The target was the Fe-S cluster assembly protein HesB, with the sequence: MLTLTENASTIVKTLVDQTEVGDDAGLRFSQEDPSAGALTVTTAEQPVPGDAVVESDGAKVFLDETAAVALGDQVLDANVDQSGAVQFSIIPSAAPTA

The starting binder was an antibody Fv: VH: QVQLQQSGAELVKPGASVKLSCKASGYTGPVLLLYWVKQRPGQGLEWIGEINTRTDKTNFNEKFKSKATLTVDKSSSTAYMQLSSLTSEDSAVYYCTRGIFLLYWGQGTLVTVSA VL: DIQMTQSPASLSVSVGETVTITCRASENIRRMVAWYQQKQGKSPQLLVYAASSLMDGVPSRFSGSGSGTQYSLKINSLQSEDFGSYYCQHLLSRPFTFGGGTKLEIK

Here is the predicted structure of the unmutated complex.
């Protein structure tokens, strides 16, 4: 199951609060084109039926079937770049926190 | 390049109203909220409230709920804050802000309330 | 409403010193906190978001830390351009209140 860093949880909560209405809203990952290797990231008012739901410290993340497989047990991180855009990244699981 | 351009300084009499503007340009991100912040001379920052620029829904700090009215003209991408029943305590610089973690700030509008 | 108690209110220091500014929230704010710098006559600028992440272009001598109700902004090896006012703000729930500010002055 996907896990989020503290930073990712905080940023997802903030982003969703500033873009969607309602307590069920979250960030949705999907992969429409597996050959492209990229995931699509959107805000959503609720999960789509069949989505995997990950909850981390109040942040909600929804994964379609393909994204859930692609992300597996990896760790999601996030940051805000100079343009104000939220960037998501995958942290190698080989460096567990002490 | 995101820019929040605010209207010019205002000199107004007690009891009057003033309408401040904030024109947004260059913003293409998903964050829909635009915020307003007050700073009295030599003092700190106070969060006034917010408006959702798609739905027009507002939230206010209770302190300002009867003082400020927030609106948006979507065709011009301009947000407005009207301050009513002005007193000397309303003399301040007013900022509009936008973006995640209030990343973008306008230059501020000075309002001076003087008899 | 969540209160943000910021300290110190003012600080007189020399270039090269290390400064720590603290904010205490009246309840757990789950690292939903930002730090801003405001130079005289200018708009505030975001320095730190999500408690500890620096905006691009912010010198590495700045750092944010904390969790729960206790948060800090640290400036190592203070430079002349660092003088001004600093504010914390929580973003957990409305109203999104600011700390009272810290004015950093040259001694």
């Amino acid at each position: 199951m996907l896990t989020l860093t503290e930073n990712a949880s905080t940023i997802v909560k903030t982003l969703v609060d500033q873009t969607e209405v309602g307590d069920d809203a979250g960030l949705r990952f999907s992969q429409e084109d597996p050959s492209a290797g990229a995931l699509t990231v959107t805000t959503a008012e609720q999960p789509v039926p069949g989505d995997a739901v990950v909850e981390s410290d109040g942040a909600k993340v929804f994964l379609d079937e393909t994204a859930a497989v692609a992300l597996g047990d990896q760790v999601l991180d996030a940051n805000v770049d100079q343009s104000g855009a939220v960037q998501f990244s995958i942290i190698p699981s080989a460096a567990p926190t002490a | 390049q995101v820019q929040l351009q605010q209207s010019g300084a205002e000199l107004v009499k007690p009891g009057a109203s003033v309408k401040l503007s904030c024109k947004a340009s260059g913003y293409t991100g998903p964050v829909l909220l635009l915020y307003w912040v007050k700073q009295r001379p030599g003092q700190g920052l106070e969060w006034i409230g917010e408006i959702n620029t798609r739905t027009d829904k507002t939230n206010f700090n209770e302190k300002f709920k009867s003082k400020a009215t927030l609106t948006v003209d979507k065709s011009s991408s301009t947000a407005y804050m009207q301050l009513s029943s002005l007193t000397s305590e309303d003399s301040a610089v007013y900022y509009c802000t936008r973006g995640i973690f209030l990343l973008y700030w306008g230059q501020g509008t000075l309002v001076t309330v003087s008899a | 409403d969540i209160q943000m108690t910021q300290s110190p209110a003012s600080l007189s220091v020399s270039v090269g010193e290390t400064v720590t500014i603290t904010c205490r929230a009246s309840e757990n704010i789950r690292r939903m906190v930002a730090w801003y710098q405001q130079k005289q006559g200018k708009s505030p600028q975001l320095l730190v978001y999500a408690a500890s992440s620096l905006m691009d272009g912010v010198p590495s001598r700045f750092s944010g830390s904390g969790s729960g109700t206790q948060y800090s902004l640290k400036i190592n090896s203070l430079q002349s351009e660092d003088f001004g006012s600093y504010y914390c703000q929580h973003l957990l729930s409305r109203p999104f209140t600011f700390g009272g500010g810290t004015k950093l002055e040259i001694k």

The site comprised a helical stretch of the target, from Glu6 to Thr19, and a neighbouring strand and loop, from Asn79 to Gly84. Initially, CDR-H1 met Gln18, CDR-H3 lay over Thr14, Leu15 and Val80, and VL ran along the helix and across to Val80 and Gln82. Binder residues are labelled VH or VL, unlabelled residues belong to the target, and numbering is sequential along each chain. All structures and binding outcomes were computed rather than measured. Each round began from the best design so far, called the working design.

## Round 1

The VH Gly99Thr + VL Arg30Leu variant was predicted to bind less tightly than the working design. VH Thr99 reached Gly84, while VH Val31 lost contact with Gln18. VL Arg30 had grazed Thr10, Lys13, Asp57 and Gly58, whereas leucine brushed only Thr10 and Lys13. Either mutation could have been responsible.

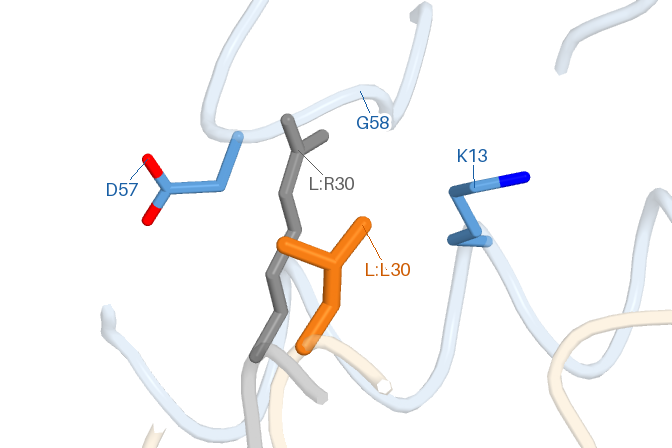
VL Arg30Leu near Lys13, Asp57 and Gly58, with the old side chain gray, the new one orange and target residues blue. The close-ups each come from a single predicted structure, whose polar contacts are dashed; the text goes by what most predictions agree on, which may be fewer bonds.

## Round 2

The computed affinity of VL Met32Phe came out behind that of the working design. In CDR-L1, methionine had rested against Lys13 and Thr14; the rigid ring met Thr10 and Lys13 instead. Several VH contacts were gained, so the contacts did not readily explain the decline.

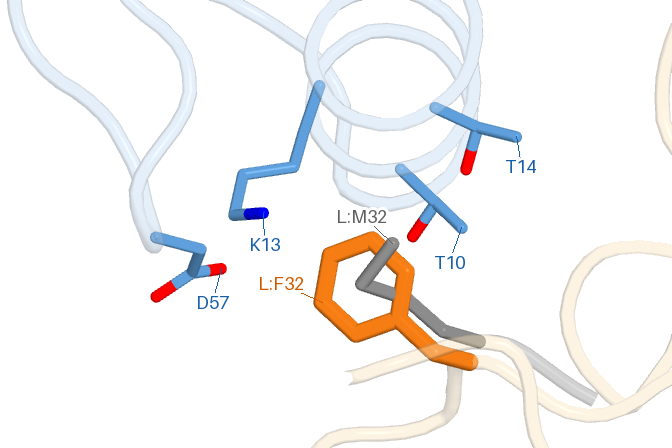
VL Met32Phe with Thr10, Lys13, Thr14 and Asp57.

## Round 3

Introducing VH Phe101Ile + VL Ser53Ala sharply lowered predicted binding. The pair removed an aromatic ring from Thr14 and a hydroxyl that had hydrogen-bonded to Asn7. The complex could not be modelled reliably, leaving any new contacts unknown.

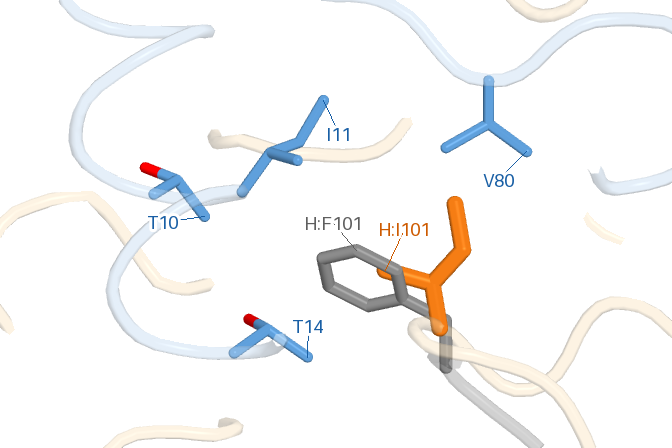
VH Phe101Ile with Thr10, Ile11, Thr14 and Val80.

## Round 4

The VL Ser53Met mutation boosted predicted affinity and was carried forward. This CDR-L2 position gave up its hydrogen bond to Asn7 and instead nestled against both Asn7 and Asn79. A long, flexible side chain bridging helix and strand was apparently worth more than the small polar contact.

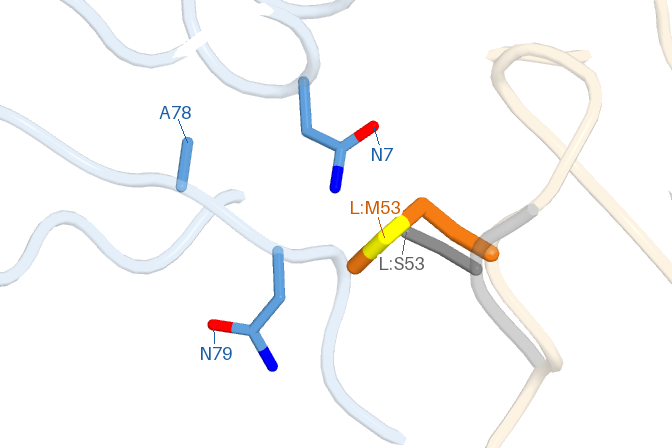
VL Ser53Met with Asn7, Ala78 and Asn79.

## Round 5

The VL Met32Lys + VL Asp56Thr variant was expected to bind less tightly than the working design. VL Lys32 lost the contact with Thr14 and retained Lys13, placing like charges together, which may have been unfavourable. VL Thr56 touched Gln82 as aspartate had. Elsewhere, CDR-H3 gained backbone hydrogen bonds to Gln18, but VH Ile100 left Thr14.

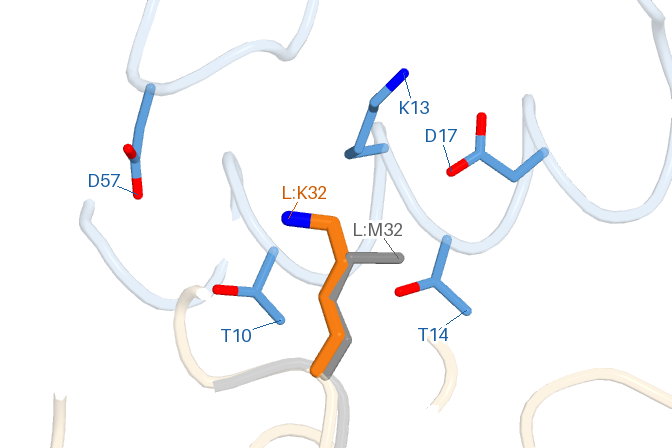
VL Met32Lys with Thr10, Lys13, Thr14, Asp17 and Asp57.

## Round 6

For VL Met53His + VL Met55Asn, modelled affinity came out far behind. VL Met53 had spanned Asn7 and Asn79, and VL Met55 had lightly touched Val80, Asp81 and Gln82. No dependable binding arrangement emerged. Making both positions more polar may have deprived CDR-L2 of useful hydrophobic surface.

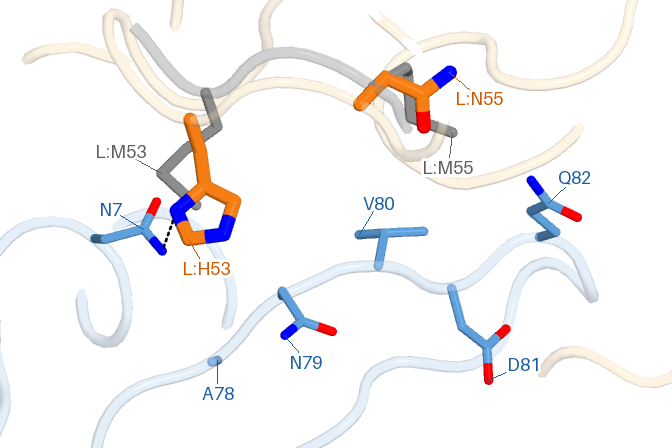
VL Met53His + VL Met55Asn with Asn7 and the segment from Ala78 to Gln82.

## Round 7

Introducing VH Leu32Arg + VL Met32Phe raised predicted binding, and both mutations entered the working design. VH Leu32 had only skimmed Gln18 and Thr19. Arginine formed a salt bridge with Glu20, lay against Thr19 and hydrogen-bonded to its backbone, while the CDR-H1 main chain bonded to that of Gln18. VL Phe32 again exchanged Thr14 for Thr10. Its poorer showing in round 2 pointed to the arginine as the source of the gain, although that mutation was never tried alone.

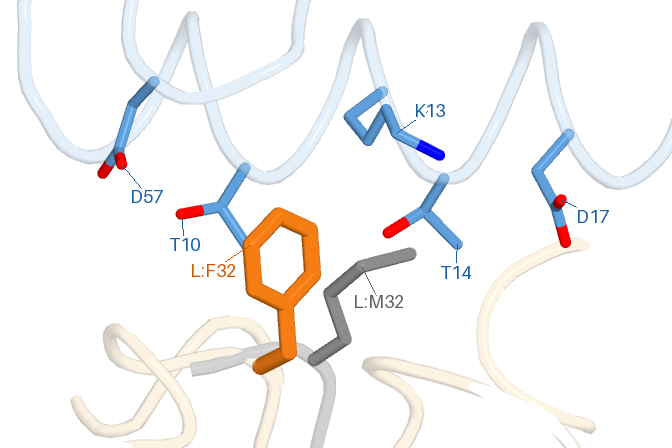
VL Met32Phe with Thr10, Lys13, Thr14, Asp17 and Asp57.

## Round 8

The VH Arg54Gly + VL Arg94Lys mutations compromised predicted affinity. Glycine abolished a CDR-H2 salt bridge with Glu45, and VL Lys94 paired with Glu20 where arginine had paired with Asp17. VH Arg32 lost its own bridge to Glu20, and the like-charged VH Glu50 came close to that residue. The charge pairing had thus rearranged, probably for the worse, despite the conservative change in VL.

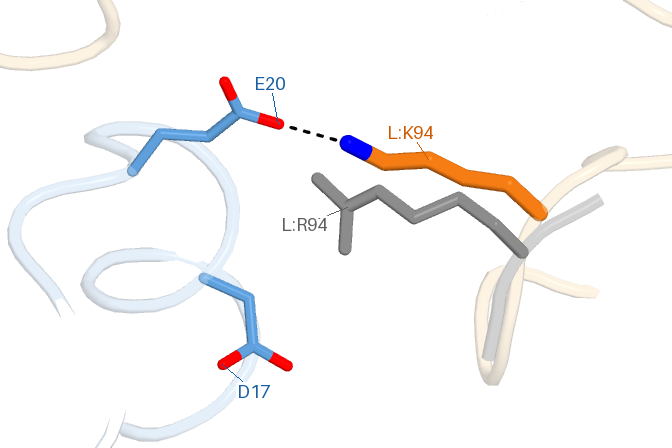
VL Arg94Lys with Asp17 and Glu20.

## Round 9

Taken alone, VH Val31Tyr was predicted to bind less tightly than the working design. Tyrosine kept valine's contact with Gln18, reached Leu15 and hydrogen-bonded to the Gly84 backbone. However, the main-chain bonds from VH Pro30 to Thr19 and VH Leu33 to Gln18 disappeared, as did the salt bridge from VL Arg94 to Asp17. The large ring may have displaced CDR-H1.

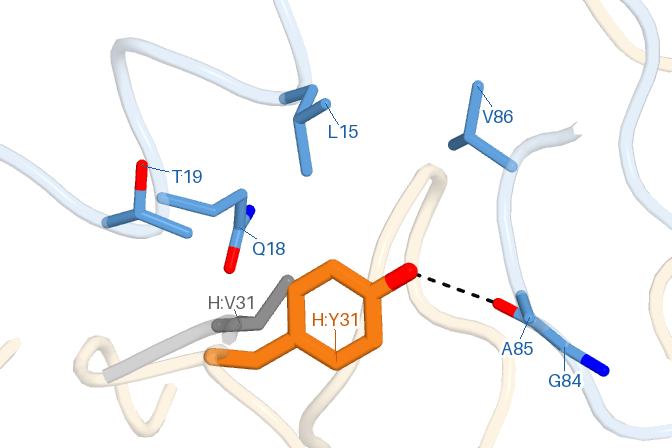
VH Val31Tyr with Leu15, Gln18, Thr19, Gly84, Ala85 and Val86.

## Round 10

The predicted affinity of VH Phe101Leu + VH Tyr104Thr fell far behind that of the working design. VH Leu101 retained Thr14 but not Ile11. VH Thr104 made no lasting contact, whereas tyrosine had hydrogen-bonded to the Ser83 backbone. The smaller side chains probably lacked the reach of the CDR-H3 aromatics, though their separate effects were unresolved.

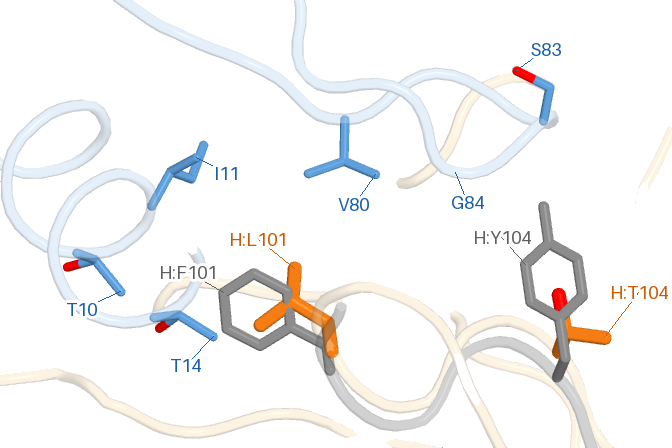
VH Phe101Leu + VH Tyr104Thr with Thr10, Ile11, Thr14, Val80, Ser83 and Gly84.

## Round 11

Introducing VH Leu33Asn raised computed affinity, and the mutation was kept. Asparagine preserved leucine's packing and main-chain bond with Gln18, and added side-chain hydrogen bonds to the backbone of Asp17 and Gln18. Carbonyls at the end of a helix often lack partners, which an amide can supply and leucine cannot. CDR-H2 also gained contacts, through VH Asn52 with Thr19 and VH Lys57 with Val21.

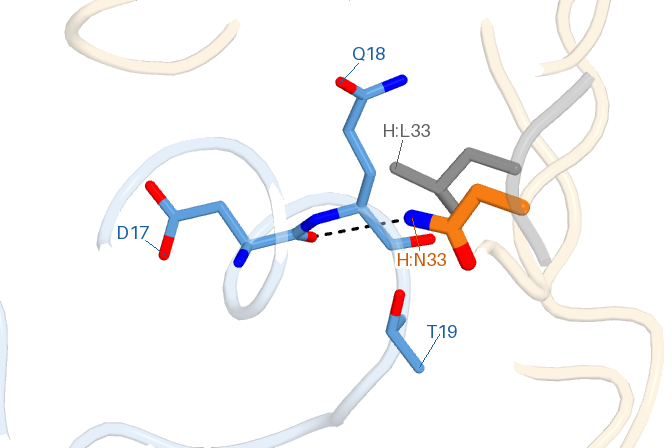
VH Leu33Asn with Asp17, Gln18 and Thr19.

## Round 12

The VH Val31Thr mutation left predicted affinity about the same and was not adopted. Threonine, similar to valine in shape, sat against Gln18 in the same way. Together with round 9, this suggested that size mattered more here than polarity.

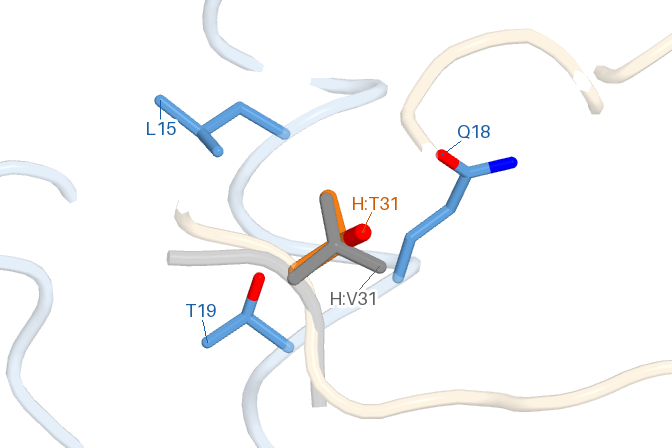
VH Val31Thr with Leu15, Gln18 and Thr19.

## Round 13

The VL Arg31Asn + VL Met55Arg variant was expected to bind less tightly than the working design. At Glu6, the packing and salt bridge of VL Arg31 gave way to a neutral hydrogen bond. VL Met55 had covered the hydrophobic Val80, but arginine found no stable partner. Either loss could have contributed.

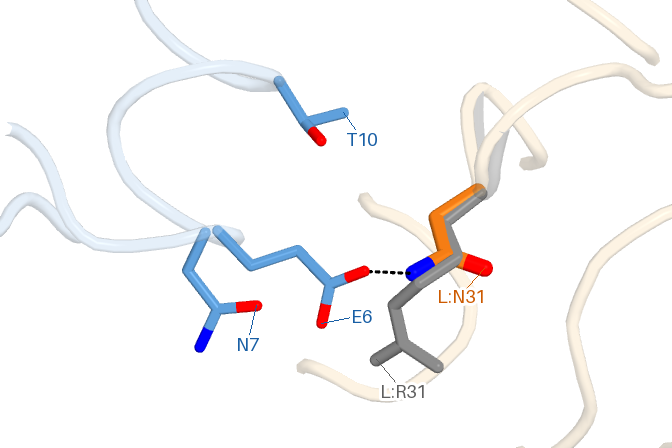
VL Arg31Asn with Glu6, Asn7 and Thr10.

## Round 14

The modelled affinity of VH Ile100Leu came out roughly even, and isoleucine was retained. Leucine still contacted Leu15 and Val80, while trading Val86 for Thr14. Although some contacts slipped elsewhere, this largely hydrophobic patch appeared to accept either isomer.

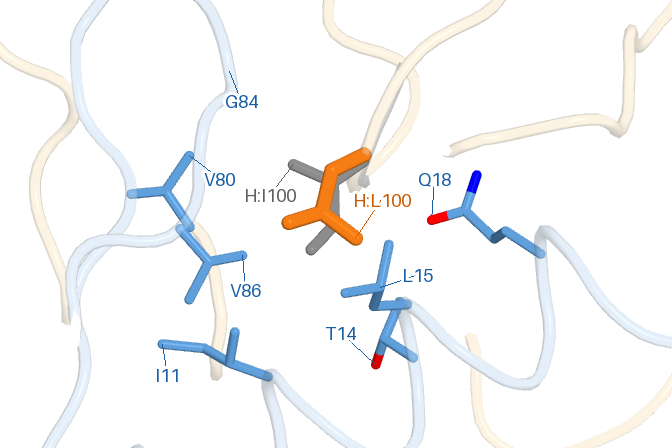
VH Ile100Leu with Ile11, Thr14, Leu15, Gln18, Val80, Gly84 and Val86.

## Round 15

Introducing VH Val31Ile + VH Asn52Arg greatly lowered predicted binding. VH Ile31 only grazed Gln18, where valine had fitted closely. VH Arg52 stayed against Val21 but hydrogen-bonded to the backbone of Asp17 and Glu20 instead of Thr19. VH Pro30 lost its hold on Leu15 and Thr19, and VH Arg32 its salt bridge with Glu20. Added bulk at either position may have crowded the helix end.

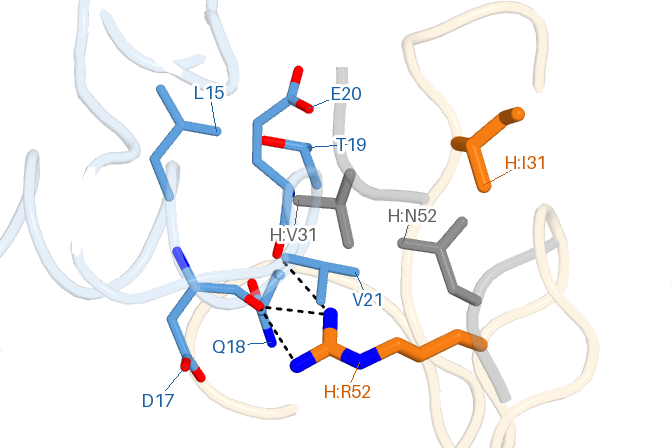
VH Val31Ile + VH Asn52Arg with Leu15 and the segment from Asp17 to Val21.

## Round 16

The VH Tyr35Gln + VL Arg31Tyr mutations compromised computed affinity. VH Gln35 still hydrogen-bonded to Gln18 but lacked the ring's packing, and the backbone bonds from VH Gly99 and VH Phe101 to Gln18 were lost. VL Tyr31 touched Glu6 without a salt bridge. As in round 13, losing that charge pair accompanied a decline but was not tested separately.

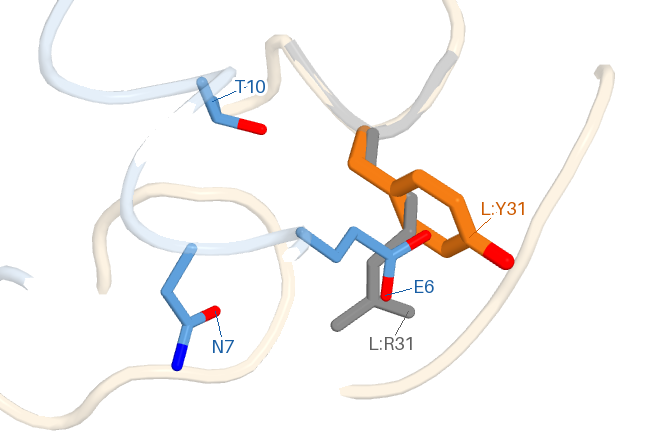
VL Arg31Tyr with Glu6, Asn7 and Thr10.

## Round 17

Taken alone, VL Asp56Thr was predicted to bind about as tightly as the working design and was not adopted. Threonine remained against Gln82 but lacked aspartate's hydrogen bond to its backbone. That bond seemed dispensable, making VL Met32Lys the likelier cause of the decline in round 5.

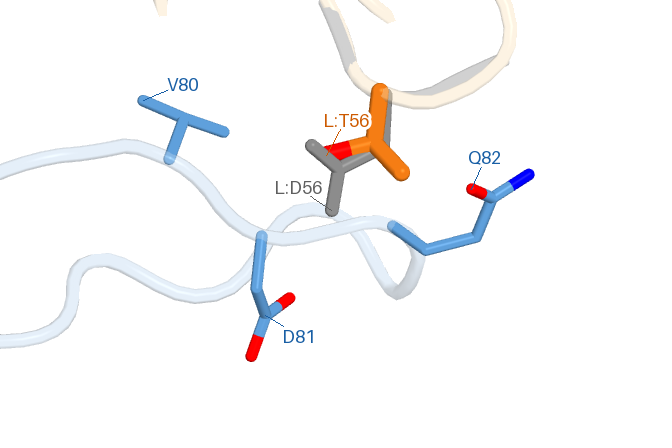
VL Asp56Thr with Val80, Asp81 and Gln82.

## The resulting design

The best design, reached in round 11, carried VH Leu32Arg + VH Leu33Asn + VL Met32Phe + VL Ser53Met. Its interface was modelled with confidence, and it was predicted to bind far better than the starting Fv.

Its sequence was: VH: QVQLQQSGAELVKPGASVKLSCKASGYTGPVRNLYWVKQRPGQGLEWIGEINTRTDKTNFNEKFKSKATLTVDKSSSTAYMQLSSLTSEDSAVYYCTRGIFLLYWGQGTLVTVSA VL: DIQMTQSPASLSVSVGETVTITCRASENIRRFVAWYQQKQGKSPQLLVYAASMLMDGVPSRFSGSGSGTQYSLKINSLQSEDFGSYYCQHLLSRPFTFGGGTKLEIK

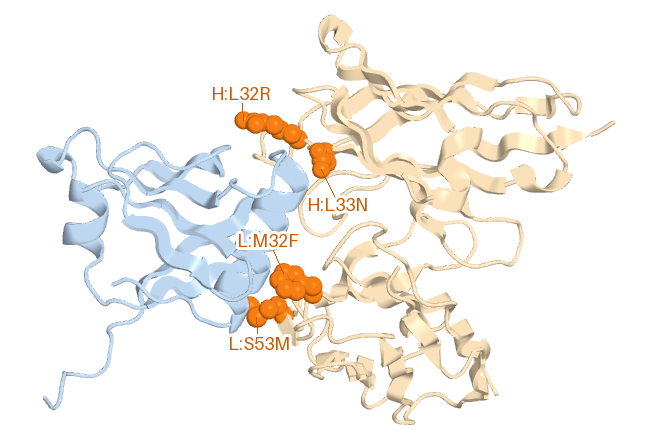
The final complex, with the target pale blue, the binder pale orange and side chains differing from the start as orange spheres.

The predictions favoured a binder that surrounded Gln18 and the helix end with hydrogen-bonding partners, including an amide at VH 33, tyrosine at VH 35 and the main chain of CDR-H1 and CDR-H3. The best design offered arginine to Glu20 from VH 32, to Glu6 from VL 31 and to the Asp17 backbone from VL 94. The surface formed by Ile11, Leu15 and Val80 suited hydrophobic groups: isoleucine or leucine at VH 100, phenylalanine at VH 101, tyrosine at VL 49 and methionine at VL 55. Methionine at VL 53 was preferred to serine beside Asn7, and tyrosine at VH 104 reached Ser83. VH 31 and VL 56 both tolerated threonine.

The predictions disfavoured a bulky residue at VH 31. With less certainty, because the mutations came in pairs, they also argued against shrinking the CDR-H3 aromatics, making the CDR-L2 methionines polar, removing interface arginines, crowding VH 52 or placing a lysine against Lys13.